Student: The target is a carboxymuconolactone decarboxylase family protein from Rhodoferax sediminis: MSSARTHRRAACLRGTPAQLLHGVPIDRHSKLRSNQMTLTSTSDSARVYKNVPQLARIREQVLLGDVWKQPELAYRDRILVTLGVLAAGGKLDEMKVWMRRGVENGITLDELRGLVVQVTFYAGWPAGLAAGKAALELFEVEAK

The starting antibody Fv, each chain numbered sequentially, is: VH: QVQLQESGPGLVAPSQSLSITCTVSGFSLSDSNINWVRQPPGKGLEWLGMINFAYMTYYNSALKSRLSISKDNSKSQVFLKMNSLHTDDTARYYCARRYLFGFLYWGQGTTVTVSS VL: DIVLTQSPASLSASVGETVTITCRASGNLKKALAWYQQKQGKSPQLLVYYANNLADGVPSRFSGSGSGTQYSLKINSLQPDDFGSYYCQHISLLSTFGGGTKLEIK

Computed backbone of the complex, before any changes:
């Protein structure tokens, strides 16, 4: 078993002030934004909740209001379990969202590497690679 | 457009409680990590605490006994409460959204003065 | 909690000079360090994240470096717009800011 501790990382994007004219205001955005999980993905979920208010209510009252507060499984362990399920199900966009949440709540990049390895052997090599792909821009932050 | 805006009482008496509201727009609060930071006049930044997507809260250990952070996702609002105010609690209070490895978006802050 | 010590506390320099601000930590940050610029009367703005990554829109004359307990922000070819205060931050579940460095342009 090899460890993937050494990664060639590239900053997601250079802070290039490319833009000049109107043409391509595309750019002038931050690397955190341009190569990260986008607000579009979050916006799409928010639009689903607006159009399915029953799901929004159940999410607030049951998922967030009860399940995530239960003490039997530590908060960070719940994030890792959630990531494992998403990886096995091939849910790339959701994995990116939950990896961001994990990092913001104490999951380390090395722990994400461990997750990729674990998933590879229990959910299959393609699922492990998909999890690794979801984490690329995080792993590549270290390559500088 | 991602925006955060703080709204607070301006002037509060010592020993009373402070309540500040952070109203957000342009992103889903229910998916976000929101932090509170204060800055006394002429001094540095002090992190106060945070609330995450699942209502978990973490606080500056020196202030923990006096702080409470909560939110209402349906109103896109995060709330800071601080009890037992002292004059040293006079500061500009900010809310900020963490994104991965930085506080990328900040409100403009609201000044709170603790004085008789 | 991690304690961050920034130095110098204040600094004066001329336009065109290169300056370096340092941040020393009481424990290993594992590069979870950000730098912010704050101009008088304004909110902080992210400059550098994860020790050495420039935030979008930040000029390339800014650079961050360091690992472990020692970190630096370098500003090449100072411009008039660069004066203000600079803060390092250990970004963590329990975040901490350094004491700040005030940069004054001569």
């Amino acid at each position: 078993m090899s460890s993937a501790r050494t990664h060639r990382r590239a900053a997601c994007l250079r802070g290039t002030p490319a833009q000049l004219l109107h043409g391509v205001p595309i750019d002038r955005h931050s690397k955190l934004r341009s190569n990260q999980m986008t607000l579009t993905s979050t916006s799409d979920s928010a639009r689903v909740y607006k159009n399915v208010p029953q799901l929004a209510r159940i999410r607030e009252q049951v998922l967030l209001g009860d399940v995530w507060k239960q003490p039997e499984l530590a908060y960070r362990d719940r994030i890792l379990v959630t990531l494992g399920v998403l990886a096995a199900g091939g849910k790339l966009d959701e994995m990116k969202v939950w990896m961001r949440r994990g990092v913001e709540n104490g999951i380390t990049l090395d722990e994400l590497r461990g997750l990729v390895v674990q998933v590879t052997f229990y959910a299959g090599w393609p699922a492990g690679l998909a999890a690794g792909k979801a984490a690329l821009e995080l792993f590549e932050v270290e390559a500088k | 457009q991602v925006q955060l805006q703080e709204s607070g009482p301006g002037l509060v008496a010592p020993s009373q409680s402070l309540s500040i509201t952070c109203t957000v727009s342009g992103f889903s609060l229910s998916d976000s990590n929101i932090n509170w930071v204060r800055q006394p006049p002429g001094k540095g930044l002090e992190w106060l605490g945070m609330i995450n997507f699942a209502y978990m809260t973490y606080y500056n250990s020196a202030l923990k006994s006096r702080l409470s952070i909560s939110k209402d996702n349906s109103k896109s609002q995060v709330f800071l409460k601080m009890n037992s105010l002292h004059t040293d609690d006079t500061a500009r209070y900010y809310c900020a959204r963490r994104y991965l490895f930085g506080f990328l978006y900040w409100g403009q802050g609201t000044t709170v003065t603790v004085s008789s | 909690d991690i304690v961050l010590t920034q130095s110098p506390a204040s600094l004066s320099a001329s336009v065109g000079e290169t300056v370096t601000i340092t941040c020393r930590a009481s424990g290993n940050l594992k590069k979870a360090l950000a730098w912010y610029q704050q101009k008088q009367g304004k909110s902080p703005q992210l400059l550098v994240y994860y020790a050495n990554n420039l935030a979008d829109g930040v000029p390339s004359r800014f650079s961050g470096s360091g690992s472990g307990t020692q970190y630096s922000l370098k500003i090449n070819s100072l411009q008039p717009d660069d004066f203000g205060s600079y803060y390092c931050q250990h970004i963590s579940l329990l975040s901490t800011f350094g004491g700040g460095t005030k940069l004054e342009i001569k």

Tutor: All structures and binding effects here are computed predictions, not laboratory measurements.

Student: The first candidate swaps H:A54P, L:L54H and L:L93T. H:A54 touches target W68, L:L93 target N105, and L:L54 nothing consistently. Does it retain less affinity than the start?

Tutor: No, predicted affinity is similar. Proline adds L64 and Y75 (unprefixed residues are the target's) and threonine keeps N105, but losses elsewhere may offset the gain. The start remains the template, our best design so far.

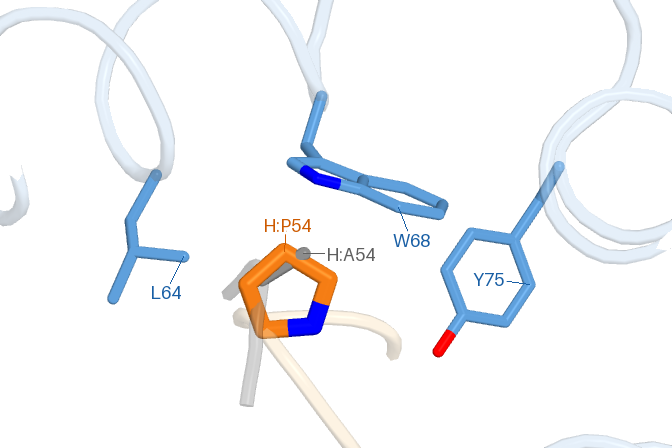
H:A54P beside L64, W68 and Y75, with the old side chain gray, the new orange and the target blue. The close-ups each come from a single predicted structure, whose polar contacts are dashed; some don't hold up in repeat predictions, and the text doesn't count them.

Student: H:S30 hydrogen-bonds to R59, H:D31 bonds to R100 and salt-bridges R101, and L:D56 touches H29. Would H:S30D, H:D31Q and L:D56Q outcompete the template?

Tutor: Plausibly not; they are predicted to be evenly matched. H:D30 salt-bridges R59, H:Q31 merely touches R101, and L:Q56 hydrogen-bonds to D27. One salt bridge seemingly replaces another.

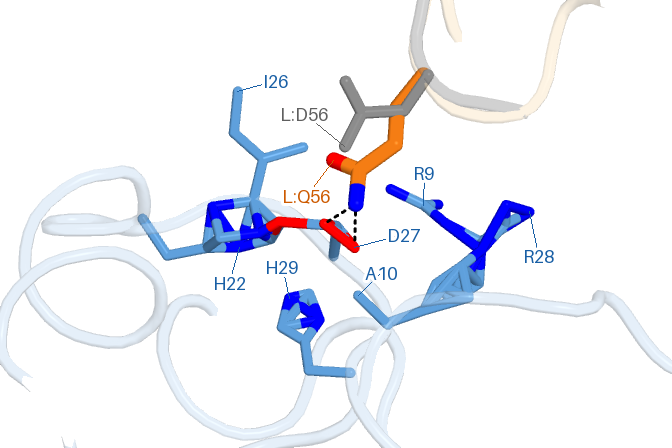
L:D56Q near D27 and H29, with the old binder laid onto the new pose.

Student: H:Y99 touches R100 and bonds to M37's backbone; L:N52 bonds to K144's. What do H:Y99E and L:N52S do to binding?

Tutor: They leave predicted binding about unchanged. Serine preserves the K144 bond, while glutamate meets L39 and T40 but nears like-charged E104. The tyrosine appears dispensable.

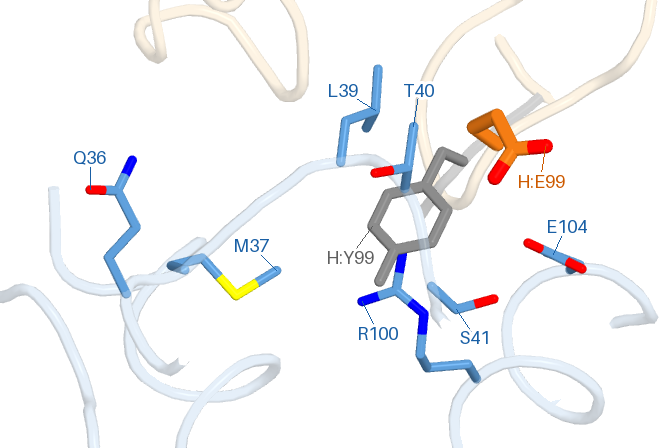
H:Y99E near L39, T40 and E104.

Student: Rate H:F53L, H:L100M and L:L93S: helpful, harmful or neutral? H:F53 nestles among L64, W68, Y75, W98 and R101; H:L100 meets R100, E104 and L138; L:L93 meets N105.

Tutor: Harmful, by prediction. Methionine preserves its position's contacts, but leucine keeps only L64 and R101, and serine just grazes N105 and G106. Looser packing may be responsible, though no swap is isolated.

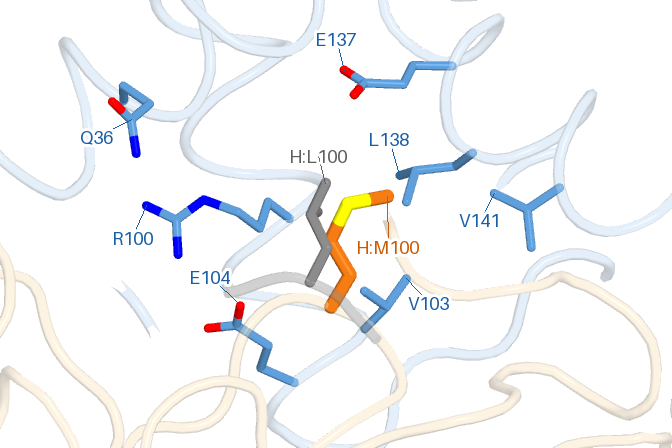
H:L100M near R100, E104 and L138.

Student: Does binding rise after H:F53V, L:L54Q and L:D56Y? H:F53 fills that aromatic pocket, L:L54 has no regular partner, and L:D56 touches H29.

Tutor: No, modelled binding stays flat. Valine keeps only L64, while L:Y56 meets R33 and H:N52 settles against Y75. These may compensate, but the contacts don't clearly explain the tolerance.

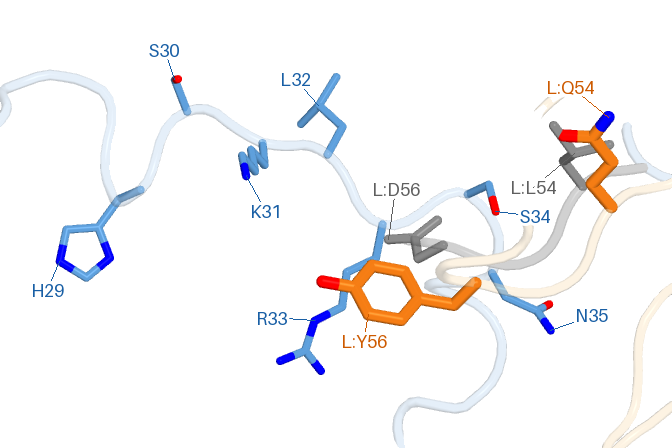
L:D56Y and L:L54Q, with H29 and R33.

Student: Do H:M56Q and H:Y99S hurt binding? H:M56 in CDR-H2 lies against Y75; H:Y99 in CDR-H3 contacts M37 and R100.

Tutor: No, they are predicted to help, and this becomes the template. Glutamine keeps Y75 and serine skims E104. The pose shifts, separating H:R97 from like-charged R100. That may contribute, although the same separation brings no net gain in the H:Y99E candidate.

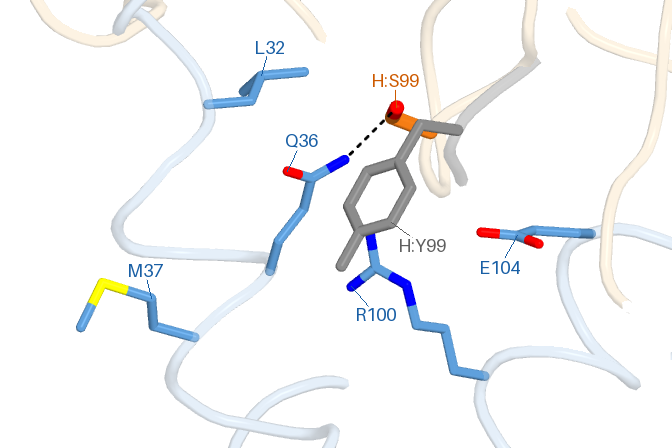
H:Y99S near M37, R100 and E104.

Student: H:S30 bonds to R59, H:Y58 has no stable contact, and H:R98 bonds to the V103 and E104 backbones. Does a candidate with H:S30G, H:Y58L and H:R98H retain less affinity?

Tutor: No, it is predicted to hold more, and becomes the template. Glycine bonds to R59 through its backbone, histidine rests against E104 without arginine's bonds, and leucine has no regular partner. Contacts don't explain the gain; glycine's flexibility might help CDR-H1 settle.

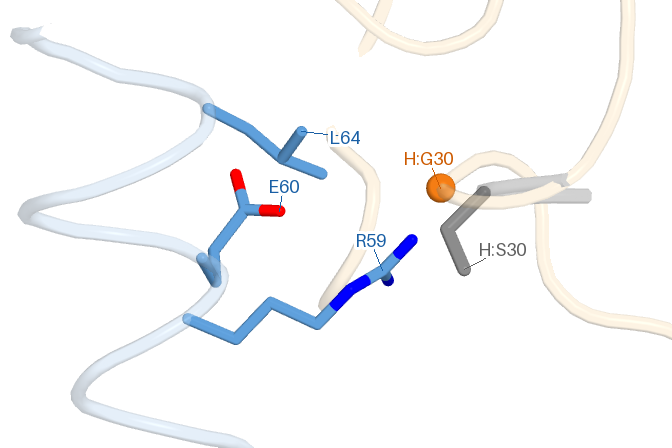
H:S30G near R59, E60 and L64.

Student: Would H:Y55F, H:F101E and L:D56S outcompete this template? H:Y55 bonds to E60 and touches L64 and K69, H:F101 covers V103, L109 and V141, and L:D56 grazes N35.

Tutor: No, the candidate is expected to lose. Glutamate salt-bridges R100 but abandons the hydrophobic patch, H:F55 lacks the hydroxyl for E60, and serine brushes R14. The new charge pair probably cannot repay those losses.

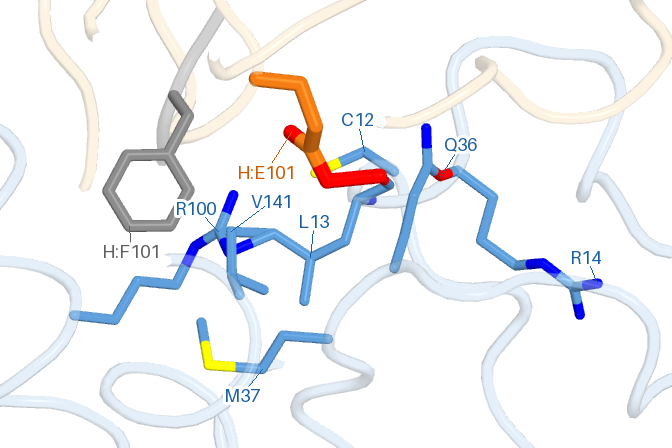
H:F101E with R100 and V141.

Student: What do H:F53V and L:Y50N do? H:F53 now touches L64, W68, W98, R101 and N105, while L:Y50 in CDR-L2 covers L109, V141 and E142.

Tutor: They greatly impair predicted binding. Valine keeps L64 and R101, asparagine only V141. Since H:F53V is tolerated in an earlier combination, I suspect the lost tyrosine, or shrinking both rings together.

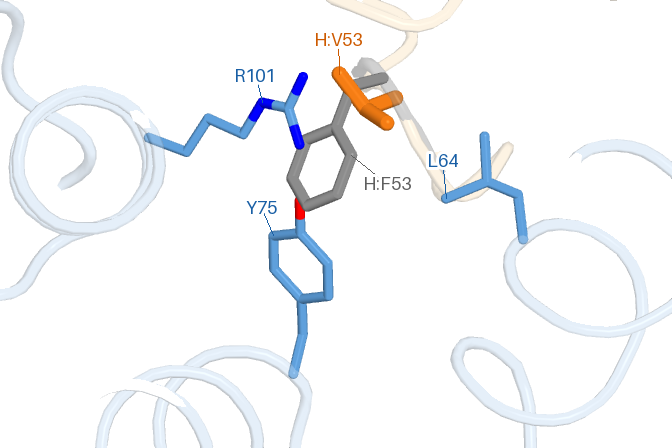
H:F53V near L64, Y75 and R101, with the old binder laid onto the new pose.

Student: How do you rate H:G30S with H:Q56S? The old residues contact R59 and Y75, respectively.

Tutor: Neutral in the predictions. H:S30 bonds to R59 and H:S56 still meets Y75, so small polar side chains seem sufficient.

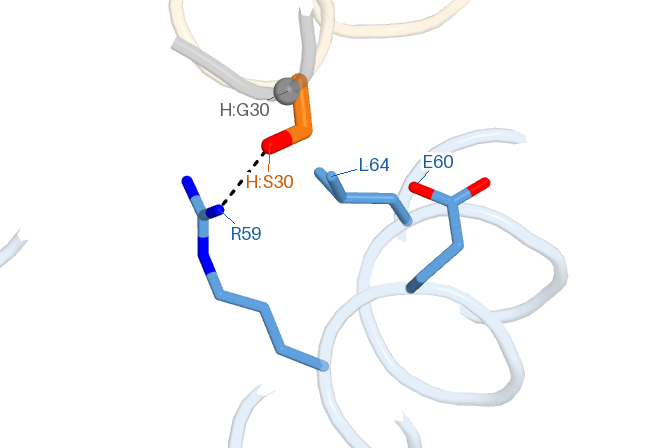
H:G30S near R59, E60 and L64.

Student: Does binding rise with H:F53S and L:Y49R? H:F53 occupies its pocket, and framework residue L:Y49 lies against L39 and V141.

Tutor: No, predicted binding falls sharply. Serine only skims L64, Y75 and R101, and arginine hardly reaches V141. Replacing both rings with polar groups probably strips nonpolar packing from two separate patches.

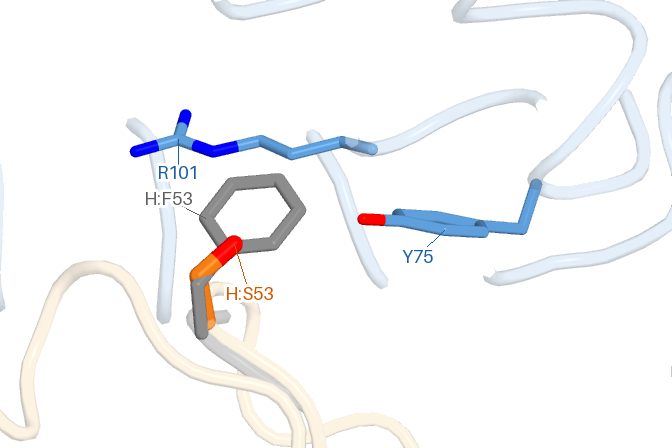
H:F53S near Y75 and R101, with the old binder laid onto the new pose.

Student: Do H:Y55L and H:F101V hurt? H:Y55 contacts E60, L64 and K69; H:F101 covers V103, L109 and V141.

Tutor: Yes, modelled binding suffers badly. Leucine retains only K69, and valine moves to Q36, L39 and T40. Both are hydrophobic, which suggests that reach and shape matter too.

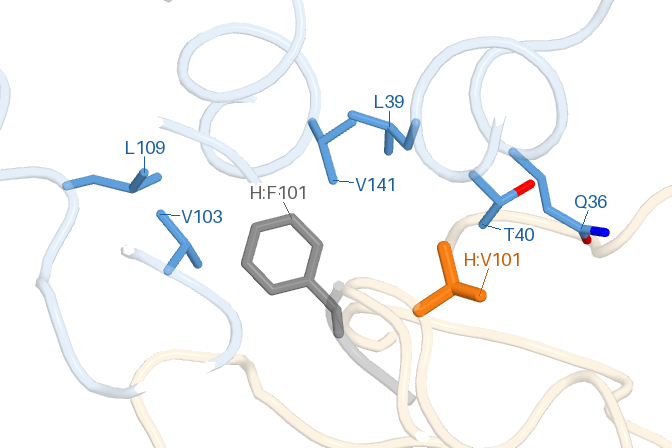
H:F101V with L39, T40, V103 and V141.

Student: H:G30's backbone bonds to R59, and L:Y49 touches L39 and V141. Is less affinity retained with H:G30Y and L:Y49H?

Tutor: Yes, computed affinity drops. H:Y30 leans on R59 without that bond, and histidine just brushes V141. Either the added bulk or the smaller, more polar ring could be responsible.

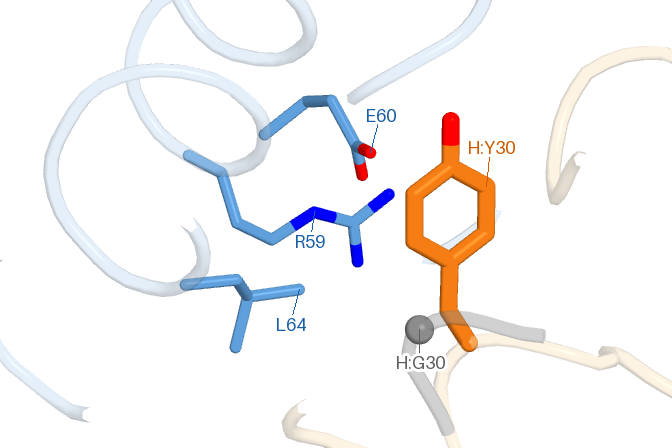
H:G30Y near R59, E60 and L64.

Student: Would H:F53L, H:S99A and L:D56E outcompete the template? H:F53 fills its pocket, H:S99 grazes L39, R100 and E104, and L:D56 skims N35.

Tutor: No, this candidate is predicted to lose. Alanine touches L39 and glutamate brushes Q36, while leucine misses W68, W98 and N105. Both candidates with H:F53L fare worse, hinting at aromatic packing lost without compensation.

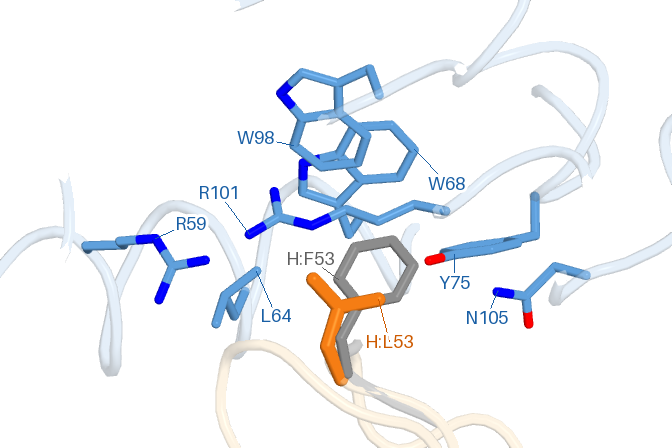
H:F53L with L64, W68, W98 and R101.

Student: H:D31 salt-bridges R59 and R101; H:N52 touches Y75 and bonds to N105. Explain what H:D31G and H:N52R do.

Tutor: They leave expected binding about the same. Glycine has only a backbone bond to R101, while arginine keeps Y75 and bonds to both N105's side chain and backbone, perhaps balancing the lost salt bridges.

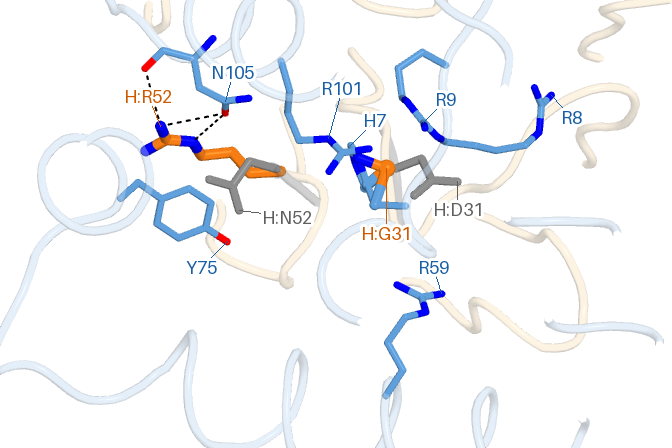
H:D31G and H:N52R with R59, Y75, R101 and N105.

Student: Rate H:G30S, H:Q56S and H:H98R, where the old residues contact R59, Y75 and E104, respectively.

Tutor: Neutral, as modelled. All three partners remain, and arginine adds a bond to V103's backbone. Undoing two earlier swaps costs little here, so neither glycine nor histidine looks essential.

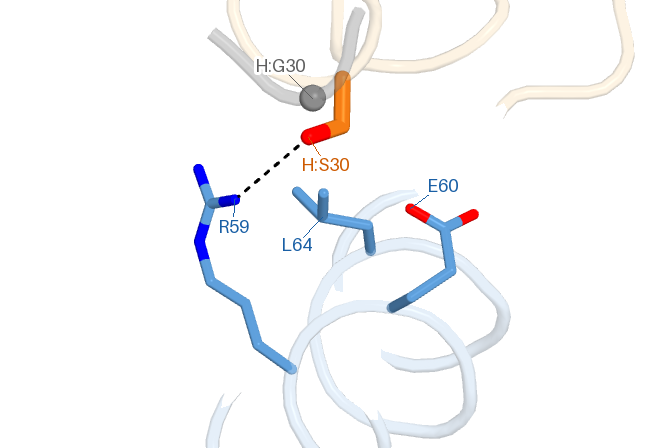
H:G30S beside R59, E60 and L64.

Student: Which design is best overall?

Tutor: The seventh candidate, carrying H:S30G, H:M56Q, H:Y58L, H:R98H and H:Y99S, is predicted to bind far better than the start: VH: QVQLQESGPGLVAPSQSLSITCTVSGFSLGDSNINWVRQPPGKGLEWLGMINFAYQTLYNSALKSRLSISKDNSKSQVFLKMNSLHTDDTARYYCARHSLFGFLYWGQGTTVTVSS VL: DIVLTQSPASLSASVGETVTITCRASGNLKKALAWYQQKQGKSPQLLVYYANNLADGVPSRFSGSGSGTQYSLKINSLQPDDFGSYYCQHISLLSTFGGGTKLEIK

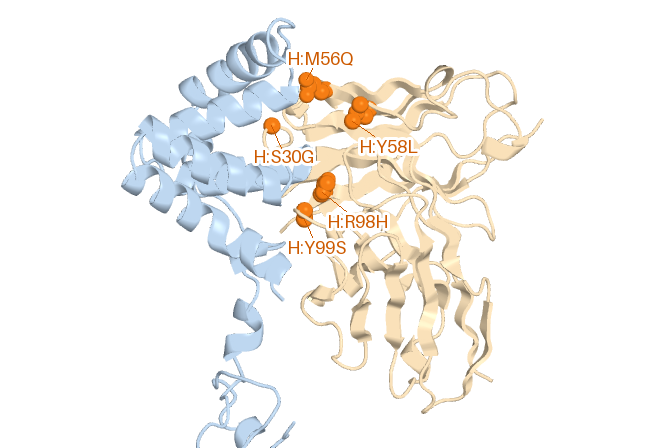
The final complex, target pale blue and binder pale orange, with side chains that differ from the start as orange spheres.

Student: What does this target want from a binder?

Tutor: The predictions favor aromatic side chains on two patches. At one, H:F53 sits among L64, W68 and W98, while H:Y55 touches L64 and bonds to E60. At the other, H:F101, L:Y49 and L:Y50 surround V141, with H:L100 alongside on V103 and L138.

Polar contacts to R59, R101, E104 and N105 complete the interface and seem more interchangeable. The predictions also favor glycine or serine at H:30, glutamine or serine at H:56, and serine at H:99, though swaps always come in groups, so individual credit is uncertain.

They argue against combinations that shrink those aromatic anchors or make them polar or charged. Every large predicted loss replaces a ring on both patches at once.